User: The target is a cobalt transporter from Clostridia, possibly just one domain of it.

Target sequence: MHHDHEHEGCCHSHEEGHAHEHHHEHGCAACGGCNADPKAELKALMKYMVGHNASHANELAQLAAKLKDLGEDTAYEQIMLAVSDFEKGNMRLSTVLAAME

Starting binder: NRRLERLKRILKRQLRIAKEELPDDEFLISTIKLVIAIAEKKEKNIENAEGSPEEIEKAQEKLVKILQDLIKRLDRMIARARAAAQ

Predicted structure:
Amino acid sequence: MHHDHEHEGCCHSHEEGHAHEHHHEHGCAACGGCNADPKAELKALMKYMVGHNASHANELAQLAAKLKDLGEDTAYEQIMLAVSDFEKGNMRLSTVLAAME
Amino acid sequence: NRRLERLKRILKRQLRIAKEELPDDEFLISTIKLVIAIAEKKEKNIENAEGSPEEIEKAQEKLVKILQDLIKRLDRMIARARAAAQ
Repeated sequence: MHHDHEHEGCCHSHEEGHAHEHHHEHGCAACGGCNADPKAELKALMKYMVGHNASHANELAQLAAKLKDLGEDTAYEQIMLAVSDFEKGNMRLSTVLAAME
Repeated sequence: NRRLERLKRILKRQLRIAKEELPDDEFLISTIKLVIAIAEKKEKNIENAEGSPEEIEKAQEKLVKILQDLIKRLDRMIARARAAAQ
């Protein structure tokens, strides 16, 4: 049996206003992307942002620990409160993502 | 699904810890309740979904990974809140 290829994705539809990747990620030529999730790119971006925010929060905690070692206790305390705020915001985003799945 | 049941038990344990040890942390408590509600709703949606067995299994696995990540984030929040309460 021979598979027919989805030809260079011939169905790139070019859309004004939407951010679309113009590479062939789909669609099979015959049936089109009838199961495409219109929110998929937004969900992927939010997932990336949540992970990126968590990395920054960890870096801030490390910075705060260094400041504490240098005697800056007030700065340490305020930065650790900021880290907590980052984690709360990220948790809200993570629950939004979970609900949208 | 035995994995989903285990993860829900972990979330309920996290909720009990928050209520008993951190009763004034309204954000933490409400967030754990929300995660449990999301887990139960998604599990019910998967059970009612029409799809091939393979599609259903993929949806369940995706939910498991989501809940594992949320549980890890909640563990860190609980640990931080416990430290601040000392």

Reply: All structures and changes in binding discussed here are predictions, not measurements.

User: What does Lys42Ala + Leu70Tyr do to the binder?

Reply: It comes out far behind the starting design in the prediction. Lys42, on binder helix 2, hydrogen-bonds to the backbone of target Ala99 and Glu101, which alanine cannot do. On helix 3, Tyr70 keeps leucine's contacts with target Met91 and Ser94 and adds a backbone hydrogen bond to the latter. But binder Lys62 loses its salt bridge to target Glu101, suggesting a looser hold on the target's C-terminus. The starting design remains the parent, the best so far.

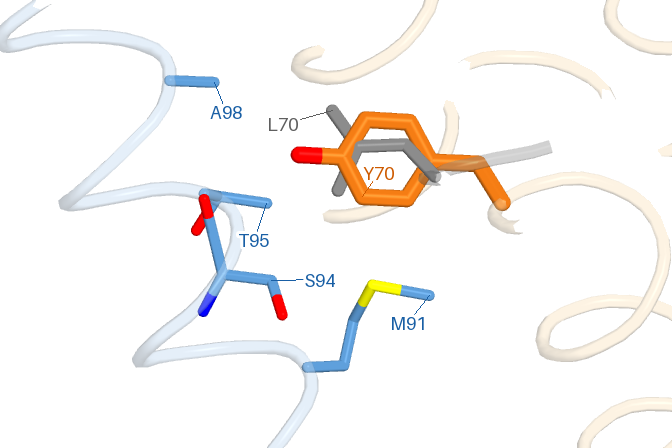
Leu70Tyr beside target Met91, Ser94, Thr95 and Ala98, with the old side chain gray, the new one orange and target residues blue. In every panel, a dashed line is a polar contact in that particular model; the description keeps to bonds found in a majority of the models.

User: What about Phe27Trp + Leu34Arg + Lys42Thr + Arg80Tyr?

Reply: This is a much poorer predicted binder, with no reliable placement on the target. In the parent, Phe27 rests against target Lys88 and Arg92, Leu34 meets target Thr95, and Arg80 pairs with target Glu87. Tyrosine lacks the charge for that pairing, and threonine probably lacks Lys42's reach, but no single edit can be blamed.

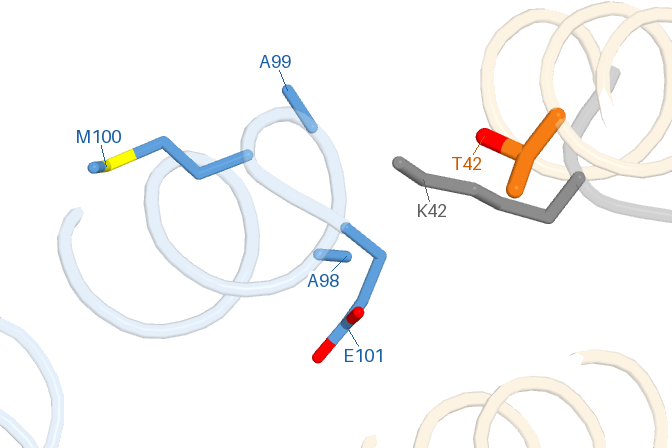
Lys42Thr near target Ala98, Ala99, Met100 and Glu101.

User: And Ile38Asn + Ile66Leu + Leu70Pro + Leu74Ile?

Reply: By the score it is far inferior, and its docking is uncertain. The original residues form a nonpolar patch: Ile38 and Ile66 both touch target Ala98, while Leu70 and Leu74 meet target Met91. Asparagine makes that patch more polar, and proline may disrupt helix 3.

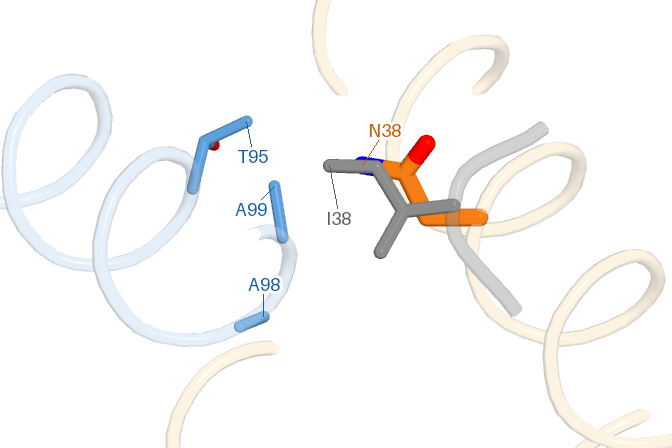
Ile38Asn beside target Thr95, Ala98 and Ala99.

User: How does Leu34Gln + Gln68Glu + Arg80Lys fare?

Reply: It comes out ahead in the prediction and becomes the parent. Gln34 only grazes target Thr95, where leucine packed, and position 68 has no lasting target contact either way. Lys80 preserves the salt bridge to target Glu87. Elsewhere, binder Arg73 gains a hydrogen bond to the backbone of target Asn90, while Leu70 leaves target Ser94. These contacts do not clearly explain the gain.

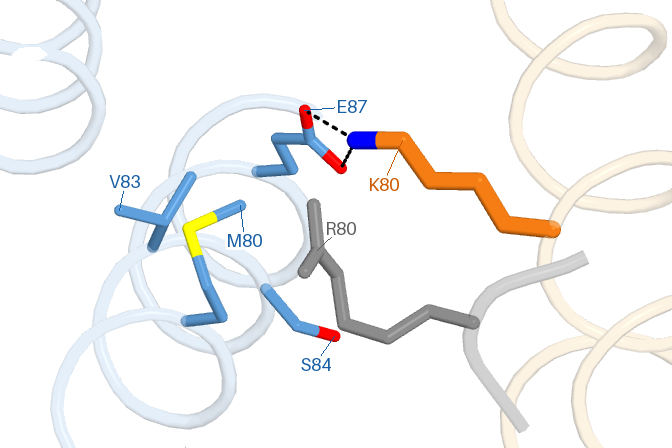
Arg80Lys with target Met80, Val83, Ser84 and Glu87.

User: What happens with Phe27Gly + Lys62Glu + Lys65Ile + Met77Ala?

Reply: Predicted binding falls sharply, and no dependable complex emerges. Glycine and alanine remove the bulk that Phe27 and Met77 set against target Lys88 and its neighbors. Glu62 would likely repel target Glu101, which lysine attracted. Lys65 had no steady contact to lose.

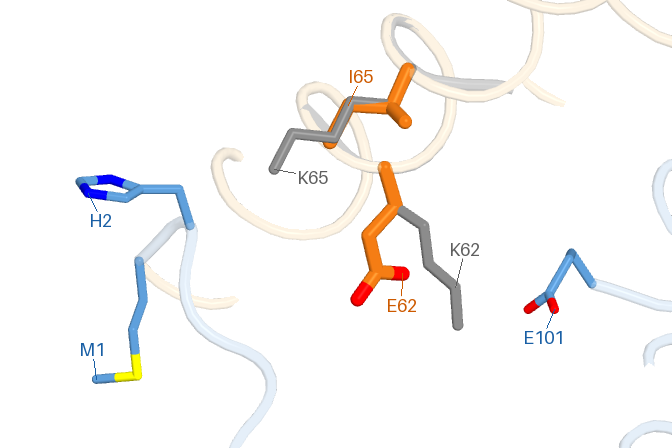
Lys62Glu + Lys65Ile laid onto the parent's pose, with target Met1, His2 and Glu101.

User: And Phe27Asn + Lys42Leu?

Reply: The variant lands far behind in the prediction, without a trustworthy pose. Asparagine cannot match a ring's broad surface against target Lys88 and Arg92, and leucine's side chain cannot donate hydrogen bonds to the target backbone. Either loss could matter.

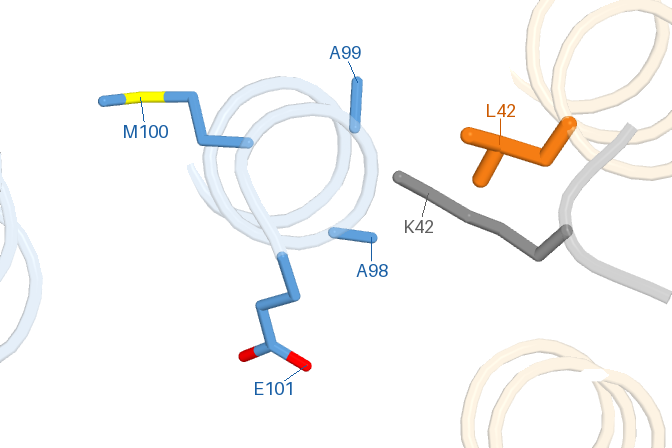
Lys42Leu near target Ala98, Ala99, Met100 and Glu101.

User: What does Ile38Asp + Arg73Leu give?

Reply: It gives a far poorer predicted binder whose position is unresolved. Aspartate would put a charge where Ile38 packs against target Thr95, Ala98 and Ala99, with no positive partner among them. Leucine gives up Arg73's hydrogen bonds to target Ser94 and the backbone of target Asn90.

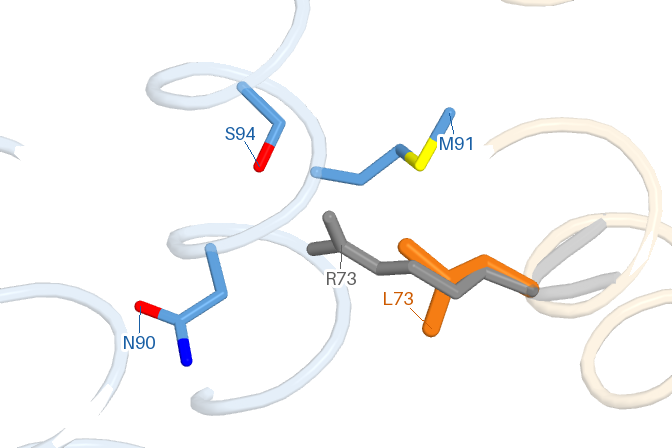
Arg73Leu laid onto the parent's pose, with target Asn90, Met91 and Ser94.

User: What about Thr31Ser + Met77Leu?

Reply: This variant is superior by the score, so both edits carry forward. Ser31 merely brushes target Met91, which threonine packed against. Leu77 keeps contact with that methionine but lets go of target Lys88. Binder Phe27 now reaches target Met91, while Leu70 trades it for target Ser94, and Arg73 loses its backbone hydrogen bond. The smaller side chains may allow a better fit around the methionine, though their contributions cannot be separated.

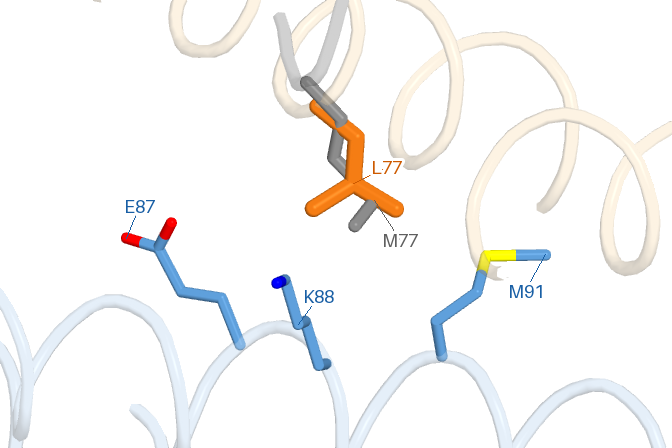
Met77Leu beside target Glu87, Lys88 and Met91.

User: How does Lys58Ala + Arg73Gln + Ala83Glu compare?

Reply: It is about level in the prediction, and the parent stays. Gln73 keeps the hydrogen bond to target Ser94 but gives up arginine's packing there and on target Met91, which binder Leu70 regains. Binder positions 58 and 83 make no steady target contact. A neutral hydrogen-bonding side chain seems sufficient at 73.

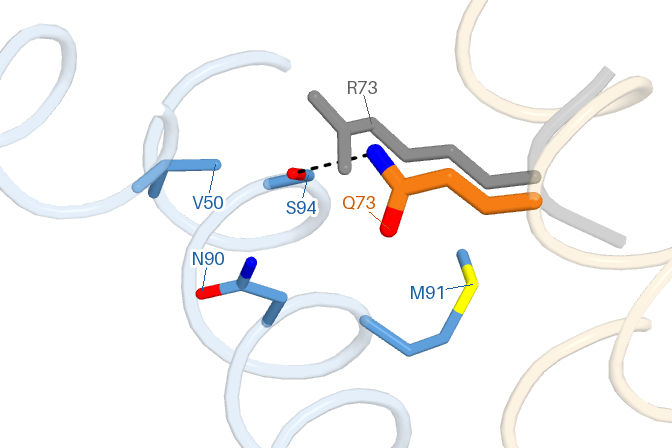
Arg73Gln with target Val50, Asn90, Met91 and Ser94.

User: And Leu22His + Arg73Gln + Arg76Thr + Lys80Arg?

Reply: The result is a better predicted binder, which becomes the parent. Thr76 packs against target Glu87, where arginine had no stable contact, and Arg80 maintains the salt bridge to it. Gln73 again bonds to target Ser94, while His22, in a loop, stays off the interface. Binder Leu70 regains target Met91, and Leu77 regains target Lys88. Since Arg73Gln appeared in a variant that was level, the other edits may contribute, with Thr76 a plausible but unproven candidate.

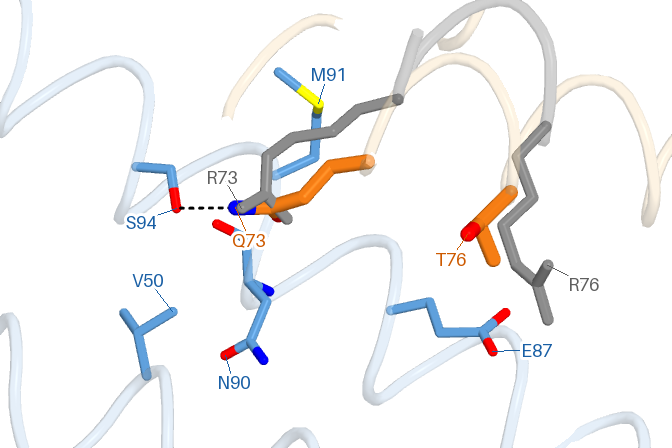
Arg73Gln + Arg76Thr with target Val50, Glu87, Asn90, Met91 and Ser94.

User: What comes of Ser30Ala + Glu50Gly + Glu57Asp + Gln73Leu?

Reply: The score rates it far inferior. Leu73 exchanges the hydrogen bond to target Ser94 for packing on target Met91, which binder Leu70 loses. The other edited positions have no steady target contact, so the missing bond is a likely cause, although effects on the binder's fold are possible.

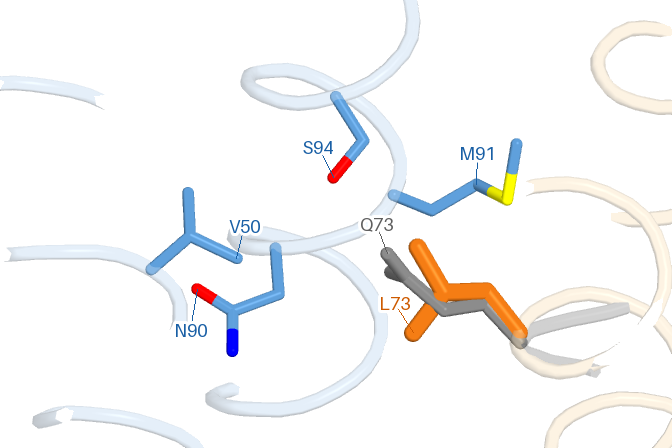
Gln73Leu with target Val50, Asn90, Met91 and Ser94.

User: What about Gln60Lys + Gln73Arg + Thr76Ile?

Reply: It comes out behind in the prediction. Arg73 still bonds to target Ser94, Ile76 still touches target Glu87, and position 60 stays clear of the target. However, binder Leu70 loses target Met91. Isoleucine may also suit a glutamate neighbor less well than polar threonine does.

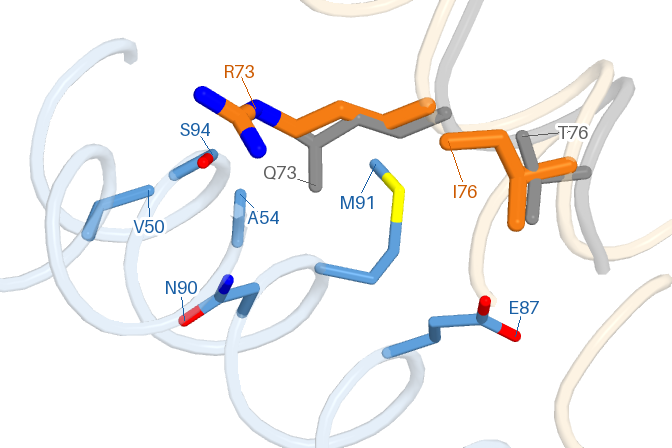
Gln73Arg + Thr76Ile with target Val50, Ala54, Glu87, Asn90, Met91 and Ser94.

User: And Phe27Leu + Gln34Gly + Ile66Arg?

Reply: This variant is much poorer as a predicted binder and has no convincing pose. Leucine offers less surface than Phe27, which spans target Lys88, Met91 and Arg92. Gln34 hardly touched the target, but glycine may destabilize helix 2. Arginine puts a long, charged side chain where Ile66 fits against target Ala98 and Glu101.

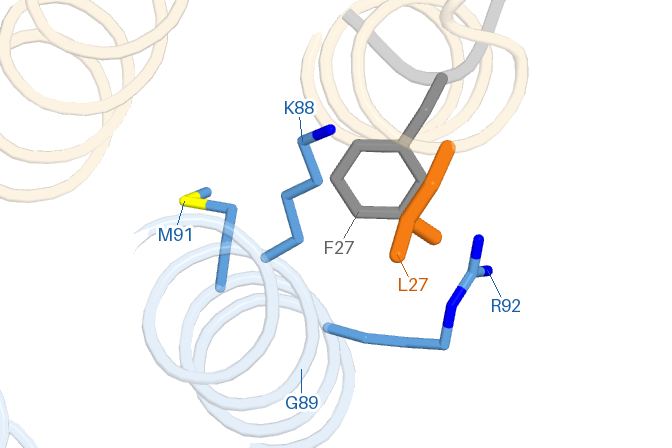
Phe27Leu near target Lys88, Gly89, Met91 and Arg92.

User: How does Phe27Trp + Ile66Met do?

Reply: It is inferior to the parent by the score. Trp27 touches the same target residues as phenylalanine, so the larger ring finds no new partner. Met66 keeps target Ala98 but loses target Glu101. That loss or the ring's extra bulk could explain the decline.

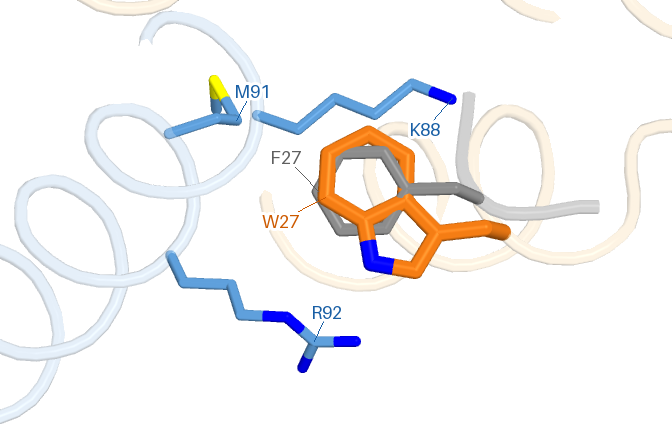
Phe27Trp against target Lys88, Met91 and Arg92.

User: What does Asp69Asn + Gln73Arg + Leu77Met change?

Reply: The prediction puts it behind the parent. The binder shifts on the target, and Asn69 loses aspartate's faint touch on target Ser94, though Arg73 keeps the hydrogen bond there. Met77 holds only target Met91, whereas leucine also reached target Glu87 and Lys88. Binder Leu70 again loses target Met91, so poorer packing along helix 3 is a reasonable explanation.

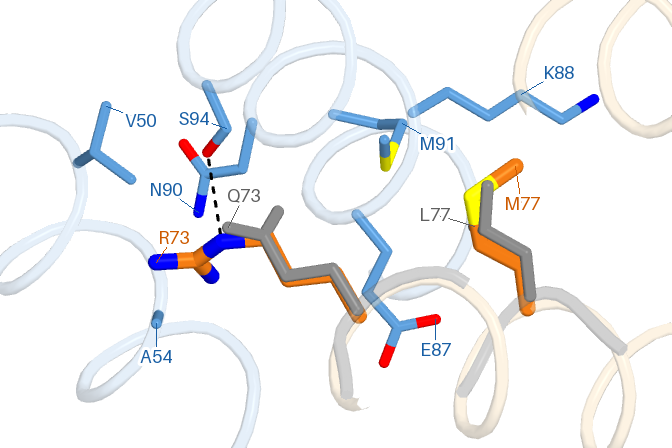
Gln73Arg + Leu77Met with target Val50, Ala54, Glu87, Lys88, Asn90, Met91 and Ser94.

User: And Lys42Phe + Lys62Ile + Leu77Ile + Arg80Gln?

Reply: It trails by a wide margin in the prediction, with no credible binding arrangement. The edits remove the groups that form Lys42's backbone hydrogen bonds and the salt bridges from Lys62 to target Glu101 and from Arg80 to target Glu87. Isoleucine also reshapes position 77. Losing polar anchors at both ends of the site is probably costly.

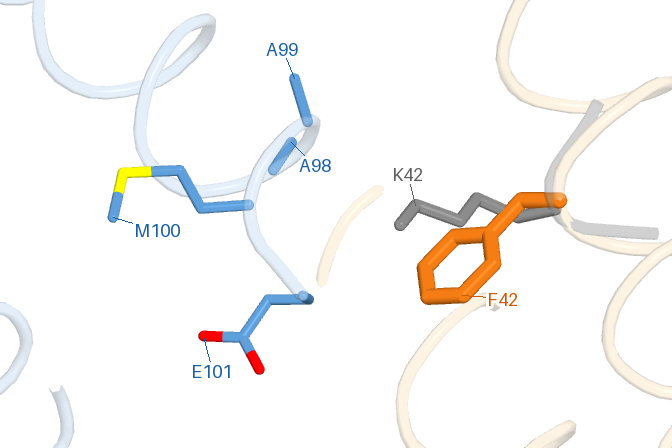
Lys42Phe laid onto the parent's pose, with target Ala98, Ala99, Met100 and Glu101.

User: What about Ser31Val + Ile38Asp + Asp69Glu + Leu74Met?

Reply: By the score it is greatly inferior. The pose moves, and Asp38 loses isoleucine's contacts with target Ala98 and Ala99, plausibly because a charge suits them poorly. Val31 and Met74 pack on target Met91, but binder Phe27 leaves it. Glu69 only skims target Lys47. Binder Asp25 gains a salt bridge to target Lys88, which apparently does not compensate.

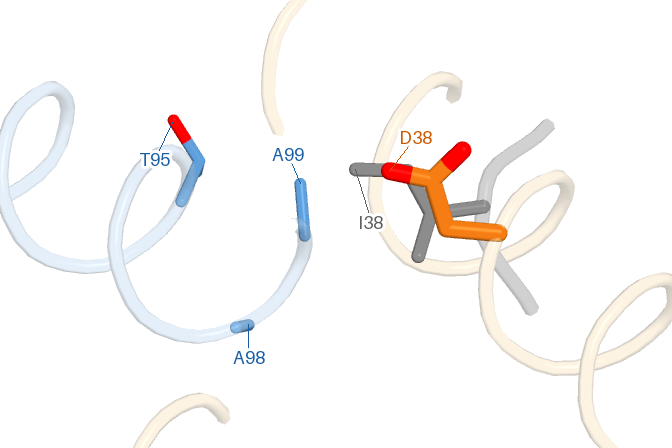
Ile38Asp beside target Thr95, Ala98 and Ala99.

User: Which design is best overall, and what does this target want?

Reply: The best carries Leu22His + Thr31Ser + Leu34Gln + Gln68Glu + Arg73Gln + Arg76Thr + Met77Leu. It comes out far ahead of the start in the prediction, with a confidently modelled interface.

Final binder: NRRLERLKRILKRQLRIAKEEHPDDEFLISSIKQVIAIAEKKEKNIENAEGSPEEIEKAQEKLVKILEDLIKQLDTLIARARAAAQ

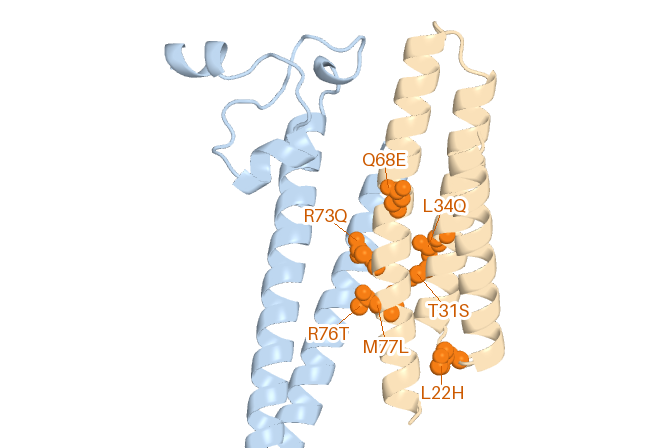
The whole final complex, with the target pale blue, the binder pale orange and side chains that differ from the start as orange spheres.

The predictions favor nonpolar packing with polar anchors at both ends, although edits always came in groups, so each preference is an inference. Binder Phe27, Leu70, Leu74 and Leu77 surround target Met91, and Ile38 and Ile66 cover target Ala98. Positions 31 and 34 need little direct contact, and serine and glutamine serve there.

At one end, the predictions favor binder Lys42 bonding to the target's C-terminal backbone and Lys62 pairing with target Glu101. At the other, target Glu87 takes arginine or lysine at binder position 80, with threonine at 76 alongside. Between them, position 73 needs a hydrogen bond to target Ser94, from glutamine or arginine.

The predictions disfavor variants that shrink Phe27, make position 38 polar or charged, put leucine at 73 or proline at 70, or remove the positive charges at 42, 62 and 80.